# A minibinder for a YgiT-type zinc finger protein

The starting design is an 88-residue minibinder that sits against a strand and a helix of its target, a bacterial YgiT-type zinc finger protein.

Target sequence: MPKKTKSSKPAACGSCGGTDLVRRITTYPVMLTGDLEGRQIDVGRVALHQCRACGHMMPTPAGQAKVDRLVERGIELFRDLGGPRPPAGA

Starting design: QKKYKGILEYDVPPDRENGIHFVSFVMSKKNARRVIREAKKRGYDVVEIEDEEYAKRGLSSLEIAIVGNPREVLEFVLEVLKEAGELQ

This is the structural model for those sequences.
């Protein structure tokens, strides 16, 4: 993997093969599998490329690193909480 | 997106069931320290993301988790900064 090289932009959408990709910083949802199937972790401010044709989101390397860290934390929270109610005065 | 003086950037995920939402903020290190302290008192899980570029600029990136309406986190952060005189 390039360390300090230029582009992190993929040549094409990994889902549909389209080449009309736009750079965005937005919420990236992660659907969990296995024992947490049906659960979701939303990570805000993820740098990614999104395919205009199909909507598929492909985090940049920096965006993916953030996602990986917060998904790990979110999994810990799900296992601690077991899917509880909101923590604030609900 | 609405702009708040004490917050450089933020992103509030949409409210949806069966999820944990990490609401993202970029702010000064001073504001971040205050937000972290108050978030812990309220019982929020908060993660500070290390970013060399932000650190060189005196900024911190925060992620605050909620199992519920993520807009409540934004309102909480705004309240903290308002009381500190850092908002507007």

All structures and binding changes here are computed, not measured.

The binder's second strand pairs with the target through backbone hydrogen bonds from Ile20 and Phe22 to target Gln40, Asp42 and Gly44. Their side chains rest on the target helix, Ile20 against its Gly74, Leu77 and Phe78, and Phe22 against its Leu70, Arg73 and Gly74. On the binder's first strand, Glu9 forms a salt bridge with target Arg45, and Asp11 hydrogen-bonds to target Thr27 and the backbone of target Arg45. Binder Asp45 and Glu63 form salt bridges with target Arg73 and Lys66, respectively.

Every replacement is in the binder, and residues belong to the binder unless marked as the target's.

## The paired strand and its surroundings

Round 1. Imagine a binder that differs from the starting design only by H21N+L87E. How would its affinity compare?

Prediction: Lower affinity, so the starting design stays. His21, on the second strand, hydrogen-bonds to target Asp42, which Asn21 only grazes. Phe22 also loses its backbone bond to target Gly44, suggesting looser strand pairing. Loop position 87 has no lasting target contact with either side chain, but its replacement may still contribute.

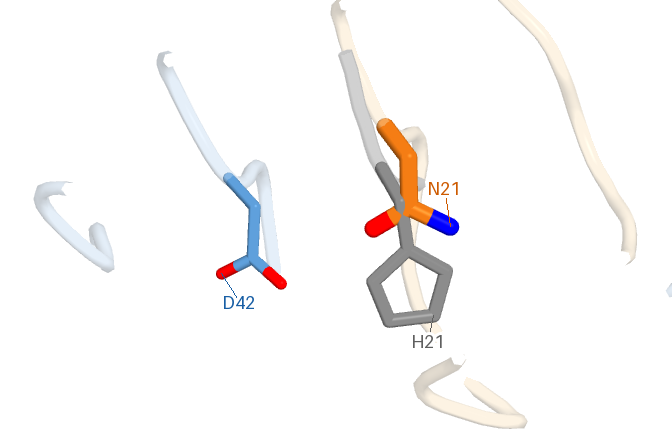
H21N beside target Asp42, with the old side chain in gray, the new one in orange and the target in blue. The close-ups each come from a single predicted structure, whose polar contacts are dashed; the discussion ignores those that don't recur across predictions.

Round 2. Does G19N+I66Q compromise binding relative to the starting design?

Prediction: No, it is an improvement, and both replacements are carried forward. Gly19, on the second strand, scarcely reaches the target. Asn19 rests against target Gln40 and hydrogen-bonds to the target's Asp42 side chain and its backbone at Ile41 and Asp42, while His21 loses its bond to target Asp42. Position 66 makes no steady contact, so the new polar bonds are the likelier cause, though neither replacement is tested alone.

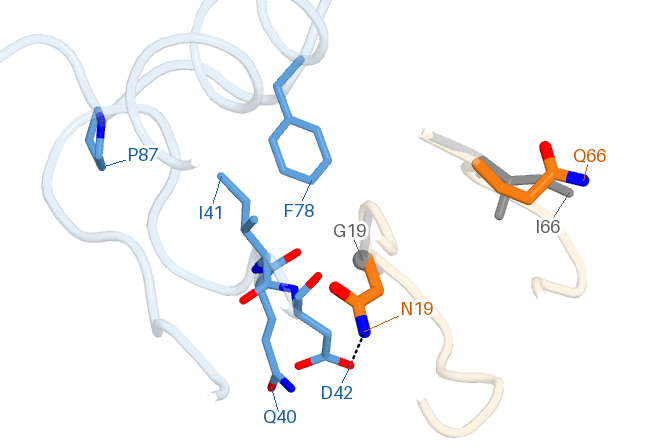
G19N+I66Q, with target Gln40, Ile41, Asp42 and Phe78.

Round 3. How would you characterise the binding outcome of A65Q+V67I?

Prediction: Severely impaired binding, and the pair is dropped. Ala65, on the fourth strand, and loop residue Val67 lightly touch target Leu77 and Leu81, respectively. The variant cannot be placed reliably on the target. Larger side chains may crowd this edge, but there are no new contacts to check that idea against.

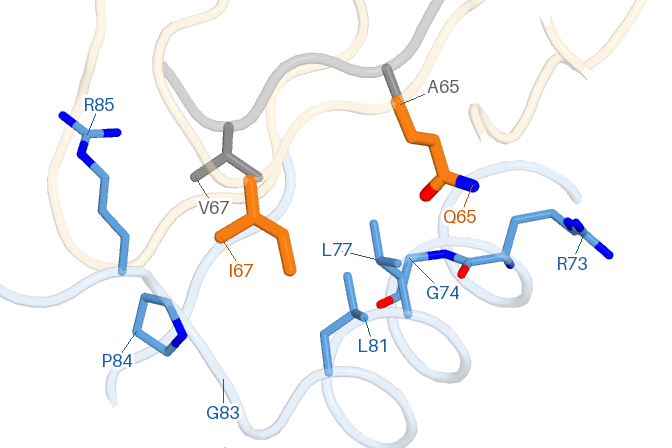
A65Q+V67I, with target residues including Arg73, Leu77 and Leu81.

Round 4. Suppose the best design so far changes only by S61D. How would its affinity compare?

Prediction: Lower affinity, so Ser61 stays. This fourth-strand serine has no steady target contact, whereas Asp61 forms a salt bridge with target Lys66. Meanwhile, Asp11 stops packing against target Gly44, and the Glu48 backbone loses its hydrogen bond to target Arg69. The new charge pair may cost more elsewhere than it earns.

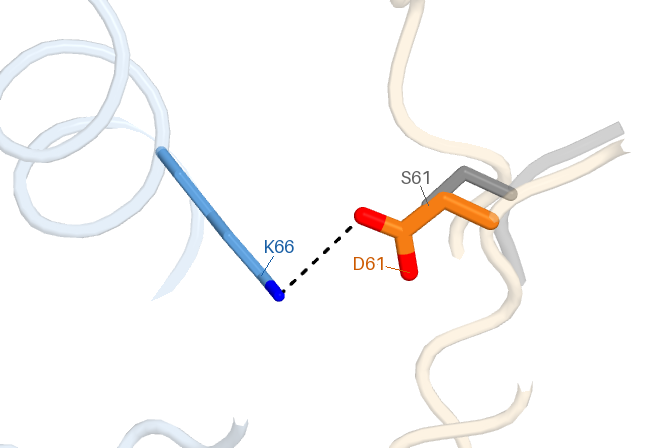
S61D beside target Lys66.

Round 5. Does D11T+N19E compromise binding relative to the best design so far?

Prediction: Yes, it does, and neither replacement is kept. Thr11 only brushes target Thr27 and Arg45, where Asp11 makes several hydrogen bonds. Glu19 bonds to the backbone of target Gln40 but lacks the bonds from Asn19 to target Ile41 and Asp42, and it brings a negative charge near that aspartate. Pro13 also loses its packing. Either replacement could account for the decline.

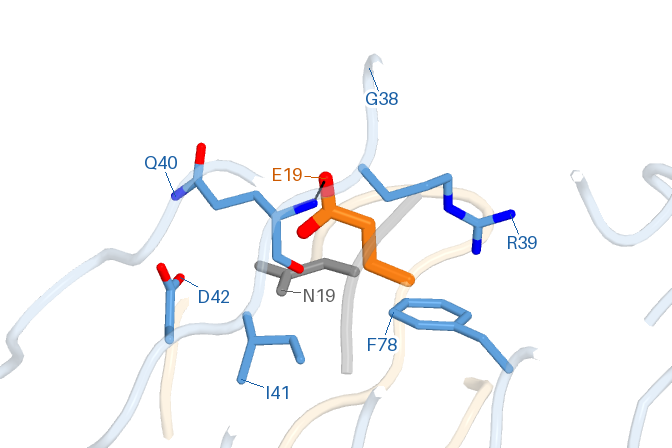
N19E, with target Gln40, Ile41 and Asp42 among its neighbours.

Round 6. What is the binding outcome of N18D+I20E?

Prediction: Greatly impaired binding, so both are discarded. Loop residue Asn18 and strand residue Ile20 make backbone bonds to target Gln40, and Ile20 covers target Leu77 and Phe78. No dependable bound arrangement emerges for the variant. Burying a glutamate against that hydrophobic surface is a plausible problem, though Asp18 may add to it.

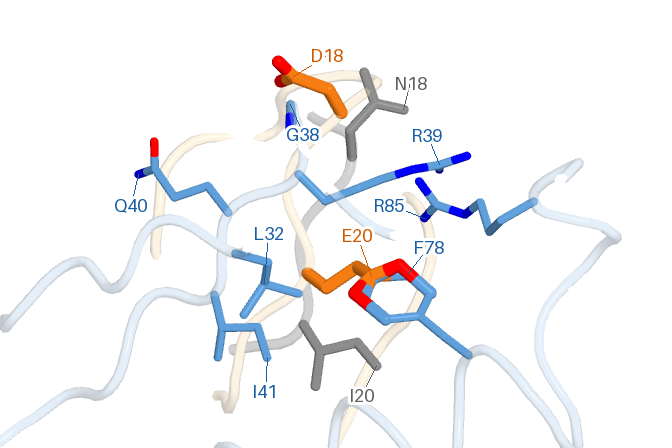
N18D+I20E, with target Arg39, Gln40, Ile41 and Phe78.

Round 7. Picture the best design so far with only S24N+V67S added. How would its affinity compare?

Prediction: Much lower affinity, and the pair is left behind. Ser24, on the second strand, fits against target Gly44 and Arg45 and bonds to the glycine's backbone, while Val67 skims target Leu81. The variant's placement is too uncertain to read contacts from. Asparagine may be too large for its site, or serine too polar for the other.

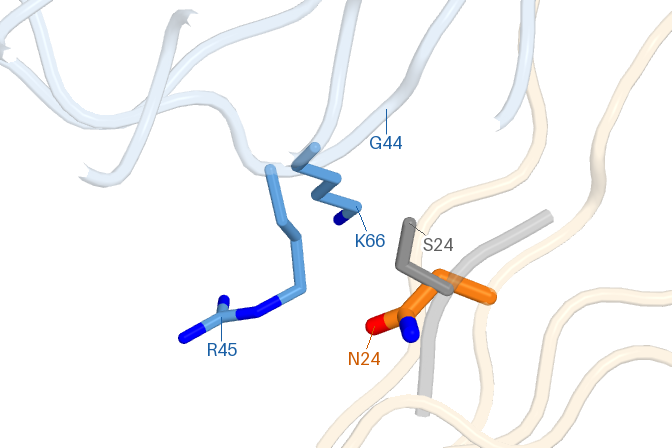
S24N, with target Gly44, Arg45 and Lys66.

Round 8. Does H21A compromise binding relative to the best design so far?

Prediction: No, it is a large improvement, and Ala21 is carried forward. In this design, both histidine and alanine make only marginal contact with target Asp42. Ser24 trades its hydrogen bond to target Gly44 for one to target Lys66, and Glu48 loses its backbone bond to target Arg69. These contacts do not explain so large a gain.

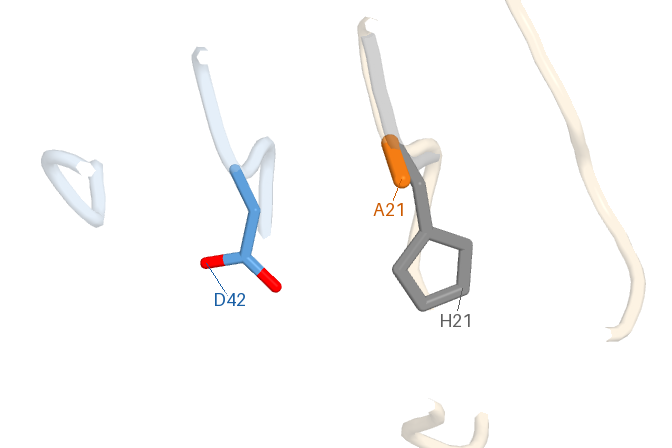
H21A beside target Asp42.

## The flanking loops and the fourth strand

Round 9. How would you describe the binding outcome of P13E+E63D?

Prediction: Strongly impaired binding, so neither is kept. Loop residue Pro13 lies against target Thr27 and Asp42. Glu13 gains a hydrogen bond to the threonine but puts its negative charge close to the aspartate. On the fourth strand, Asp63 keeps the salt bridge to target Lys66 but, being shorter than glutamate, no longer packs against it. Repulsion and reduced packing may both contribute.

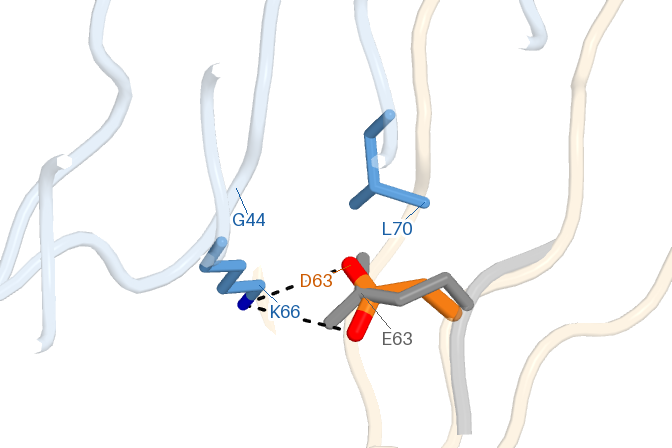
E63D, with target Gly44, Lys66 and Leu70.

Round 10. If V67L is the only difference from the best design so far, how does affinity compare?

Prediction: Comparable affinity, and Val67 stays. Valine and leucine both rest against target Leu81 from this loop, so either hydrophobic side chain appears to serve.

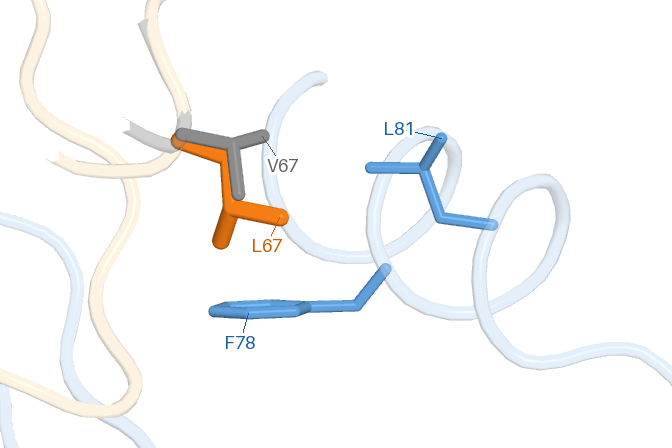
V67L, with target Phe78 and Leu81.

## Around target Gln40 and Asp42

Round 11. Does Y10Q+N19K compromise binding relative to the best design so far?

Prediction: Yes, severely, and both are dropped. Lys19 forms a salt bridge with target Asp42 in place of the asparagine's hydrogen bond, but gives up packing against target Gln40. On the first strand, Gln10 loses the faint contact Tyr10 has with target Arg45. The binder shifts, and Asp11 loses its bonds to target Thr27. That shift, which either replacement could cause, seems to outweigh the charge pair.

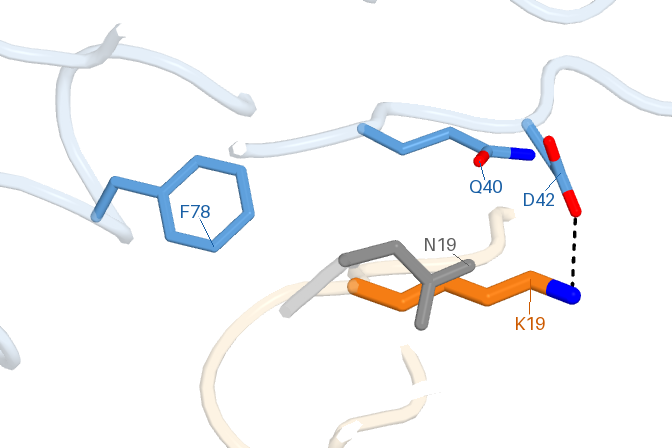
N19K, with target Gln40, Asp42 and Phe78.

Round 12. What binding outcome follows from N19L+I20Y?

Prediction: Heavily impaired binding, so the pair is set aside. Leu19 lies against target Gln40 and Asp42 but cannot make the asparagine's side-chain hydrogen bond. Tyr20 keeps the contacts of Ile20 and also reaches target Pro84. Although other contacts appear, including a salt bridge from Asp15 to target Arg85, Asp11 loses its bonds to target Thr27. The lost hydrogen bonds may matter more than the added surface.

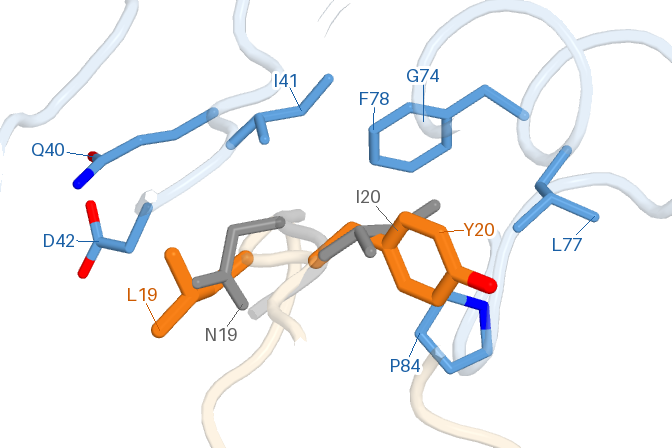
N19L+I20Y, with target Gln40, Asp42, Leu77, Phe78 and Pro84.

Round 13. Imagine changing the best design so far by A21M alone. How would its affinity compare?

Prediction: Far lower affinity, so Ala21 stays. Methionine presses against target Asp42, which alanine hardly reaches. Glu9 gains a salt bridge and Ser24 a hydrogen bond, but Asp11 and Asn18 lose bonds to the target backbone, and Phe22 loses contact with target Val43. A long nonpolar side chain here may disturb the fit between the strands.

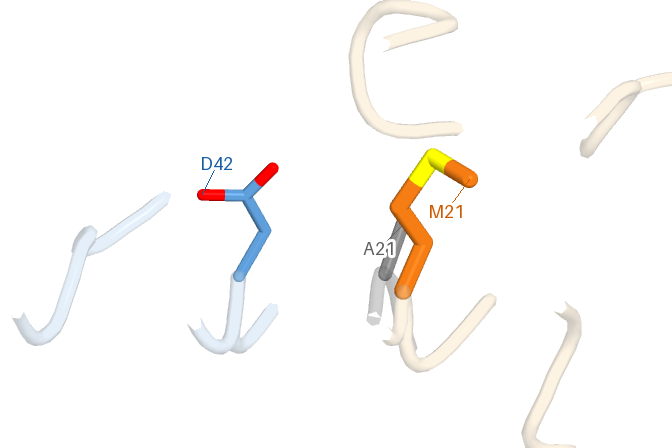
A21M beside target Asp42.

Round 14. Does A21G compromise binding relative to the best design so far?

Prediction: Yes, greatly, and Ala21 is retained. Glycine, like alanine, only grazes target Asp42, yet Phe22 loses contact with target Val43 and Ser24 loses its bond to target Lys66. Glycine makes a backbone more flexible, so alanine's methyl group may help hold the strand in shape.

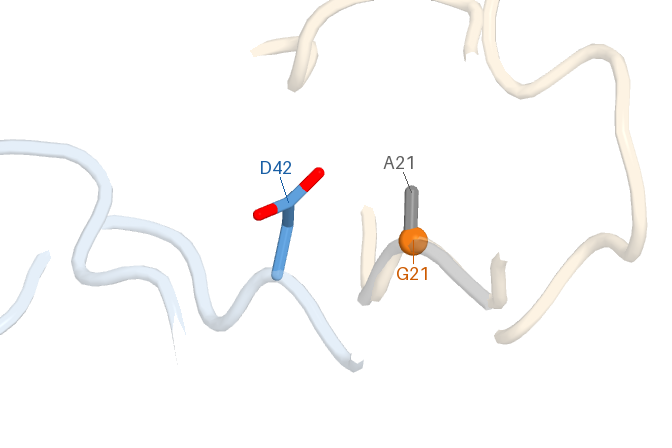
A21G beside target Asp42.

Round 15. How would you characterise the binding outcome of N19S+E63S?

Prediction: Improved binding, and both are carried forward. Ser19 keeps the packing against target Gln40 and the hydrogen bond to target Asp42, adding a bond to the backbone of target Gln40. Ser63 gives up the glutamate's salt bridge and most of its contact with target Lys66 and Leu70. Elsewhere, Glu9 gains a salt bridge to target Arg45 and Ser24 regains its bond to target Gly44. Better seating along the strand may offset the losses, but the credit cannot be divided between the replacements.

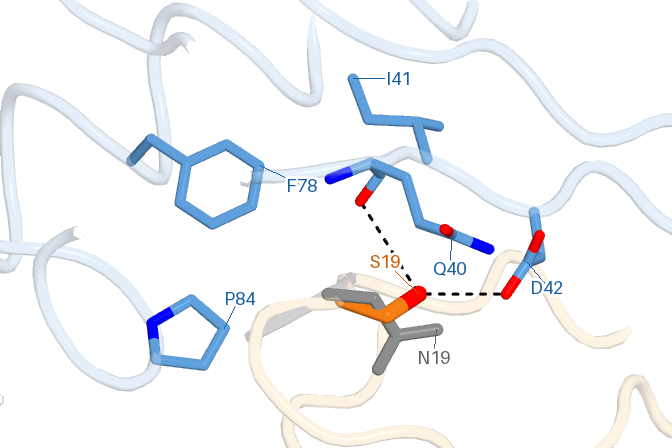
N19S, with target Gln40, Ile41 and Asp42.

Round 16. Suppose a binder differs from the best design so far only by S19L. How would its affinity compare?

Prediction: Lower affinity, so Ser19 stays. Leucine rests against target Gln40 and Asp42 but loses the serine's hydrogen bonds to both. As a lone replacement, it supports the inference that position 19 benefits from hydrogen bonding more than from bulk.

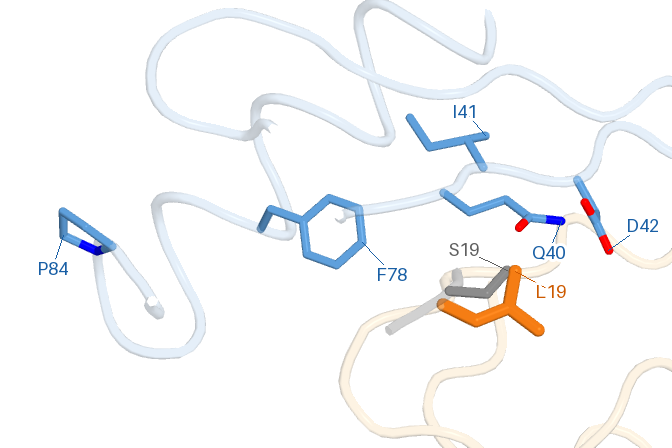
S19L, with target Gln40, Ile41 and Asp42.

Round 17. Does P14H compromise binding relative to the best design so far?

Prediction: No, it roughly matches it, and Pro14 stays. This loop proline lightly touches target Thr27 and Asp42, and histidine brushes only the latter. The position seems to contribute little to the interface.

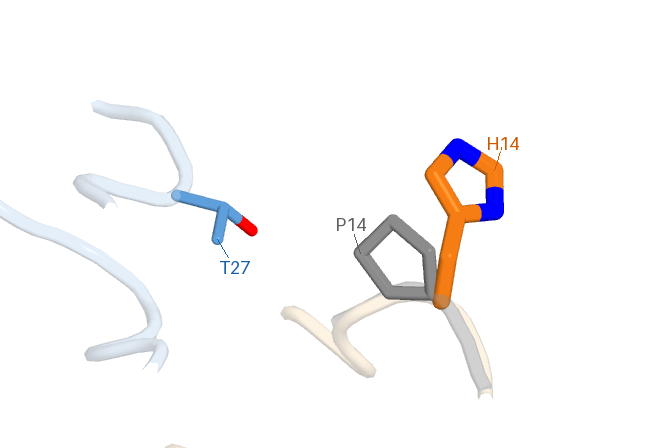
P14H, with target Thr27.

## The whole interface

The best design overall is: QKKYKGILEYDVPPDRENSIAFVSFVMSKKNARRVIREAKKRGYDVVEIEDEEYAKRGLSSLSIAQVGNPREVLEFVLEVLKEAGELQ

It differs from the start by G19S+H21A+E63S+I66Q. It is predicted to bind far better, and its interface is modelled with confidence.

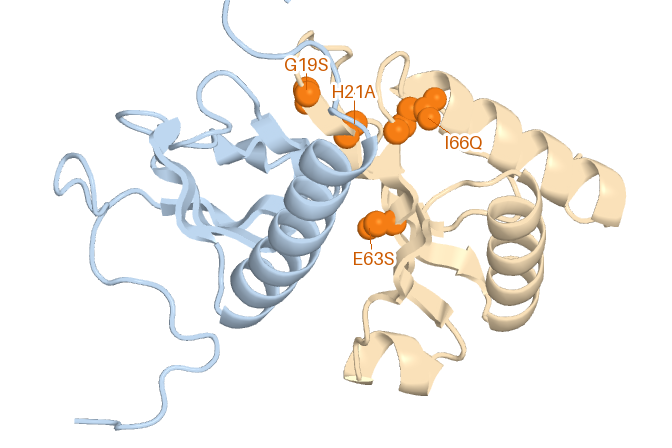
The final complex, with the target in pale blue, the binder in pale orange and side chains that differ from the start as orange spheres.

The predictions favor a binder strand that pairs with the target from Gln40 to Gly44 and lays hydrophobic side chains, Ile20 and Phe22, against the target helix. Around this core, they favor keeping Asp11 to hydrogen-bond with target Thr27 and Arg45, and a compact Ser24 beside target Gly44. Position 19 does best with a small, neutral hydrogen-bonding side chain such as serine or asparagine. At position 21, alanine is strongly preferred to histidine, methionine or glycine. Position 67 accepts valine or leucine, and position 14 proline or histidine.

The predictions disfavor leucine at 19 and, on the weaker evidence of paired replacements, charge at 19, glutamate at 13 or 20, and tyrosine at 20. An added salt bridge is no guarantee of better predicted binding: the favored design does without one to target Lys66 and preserves the hydrogen bonds along the paired strands.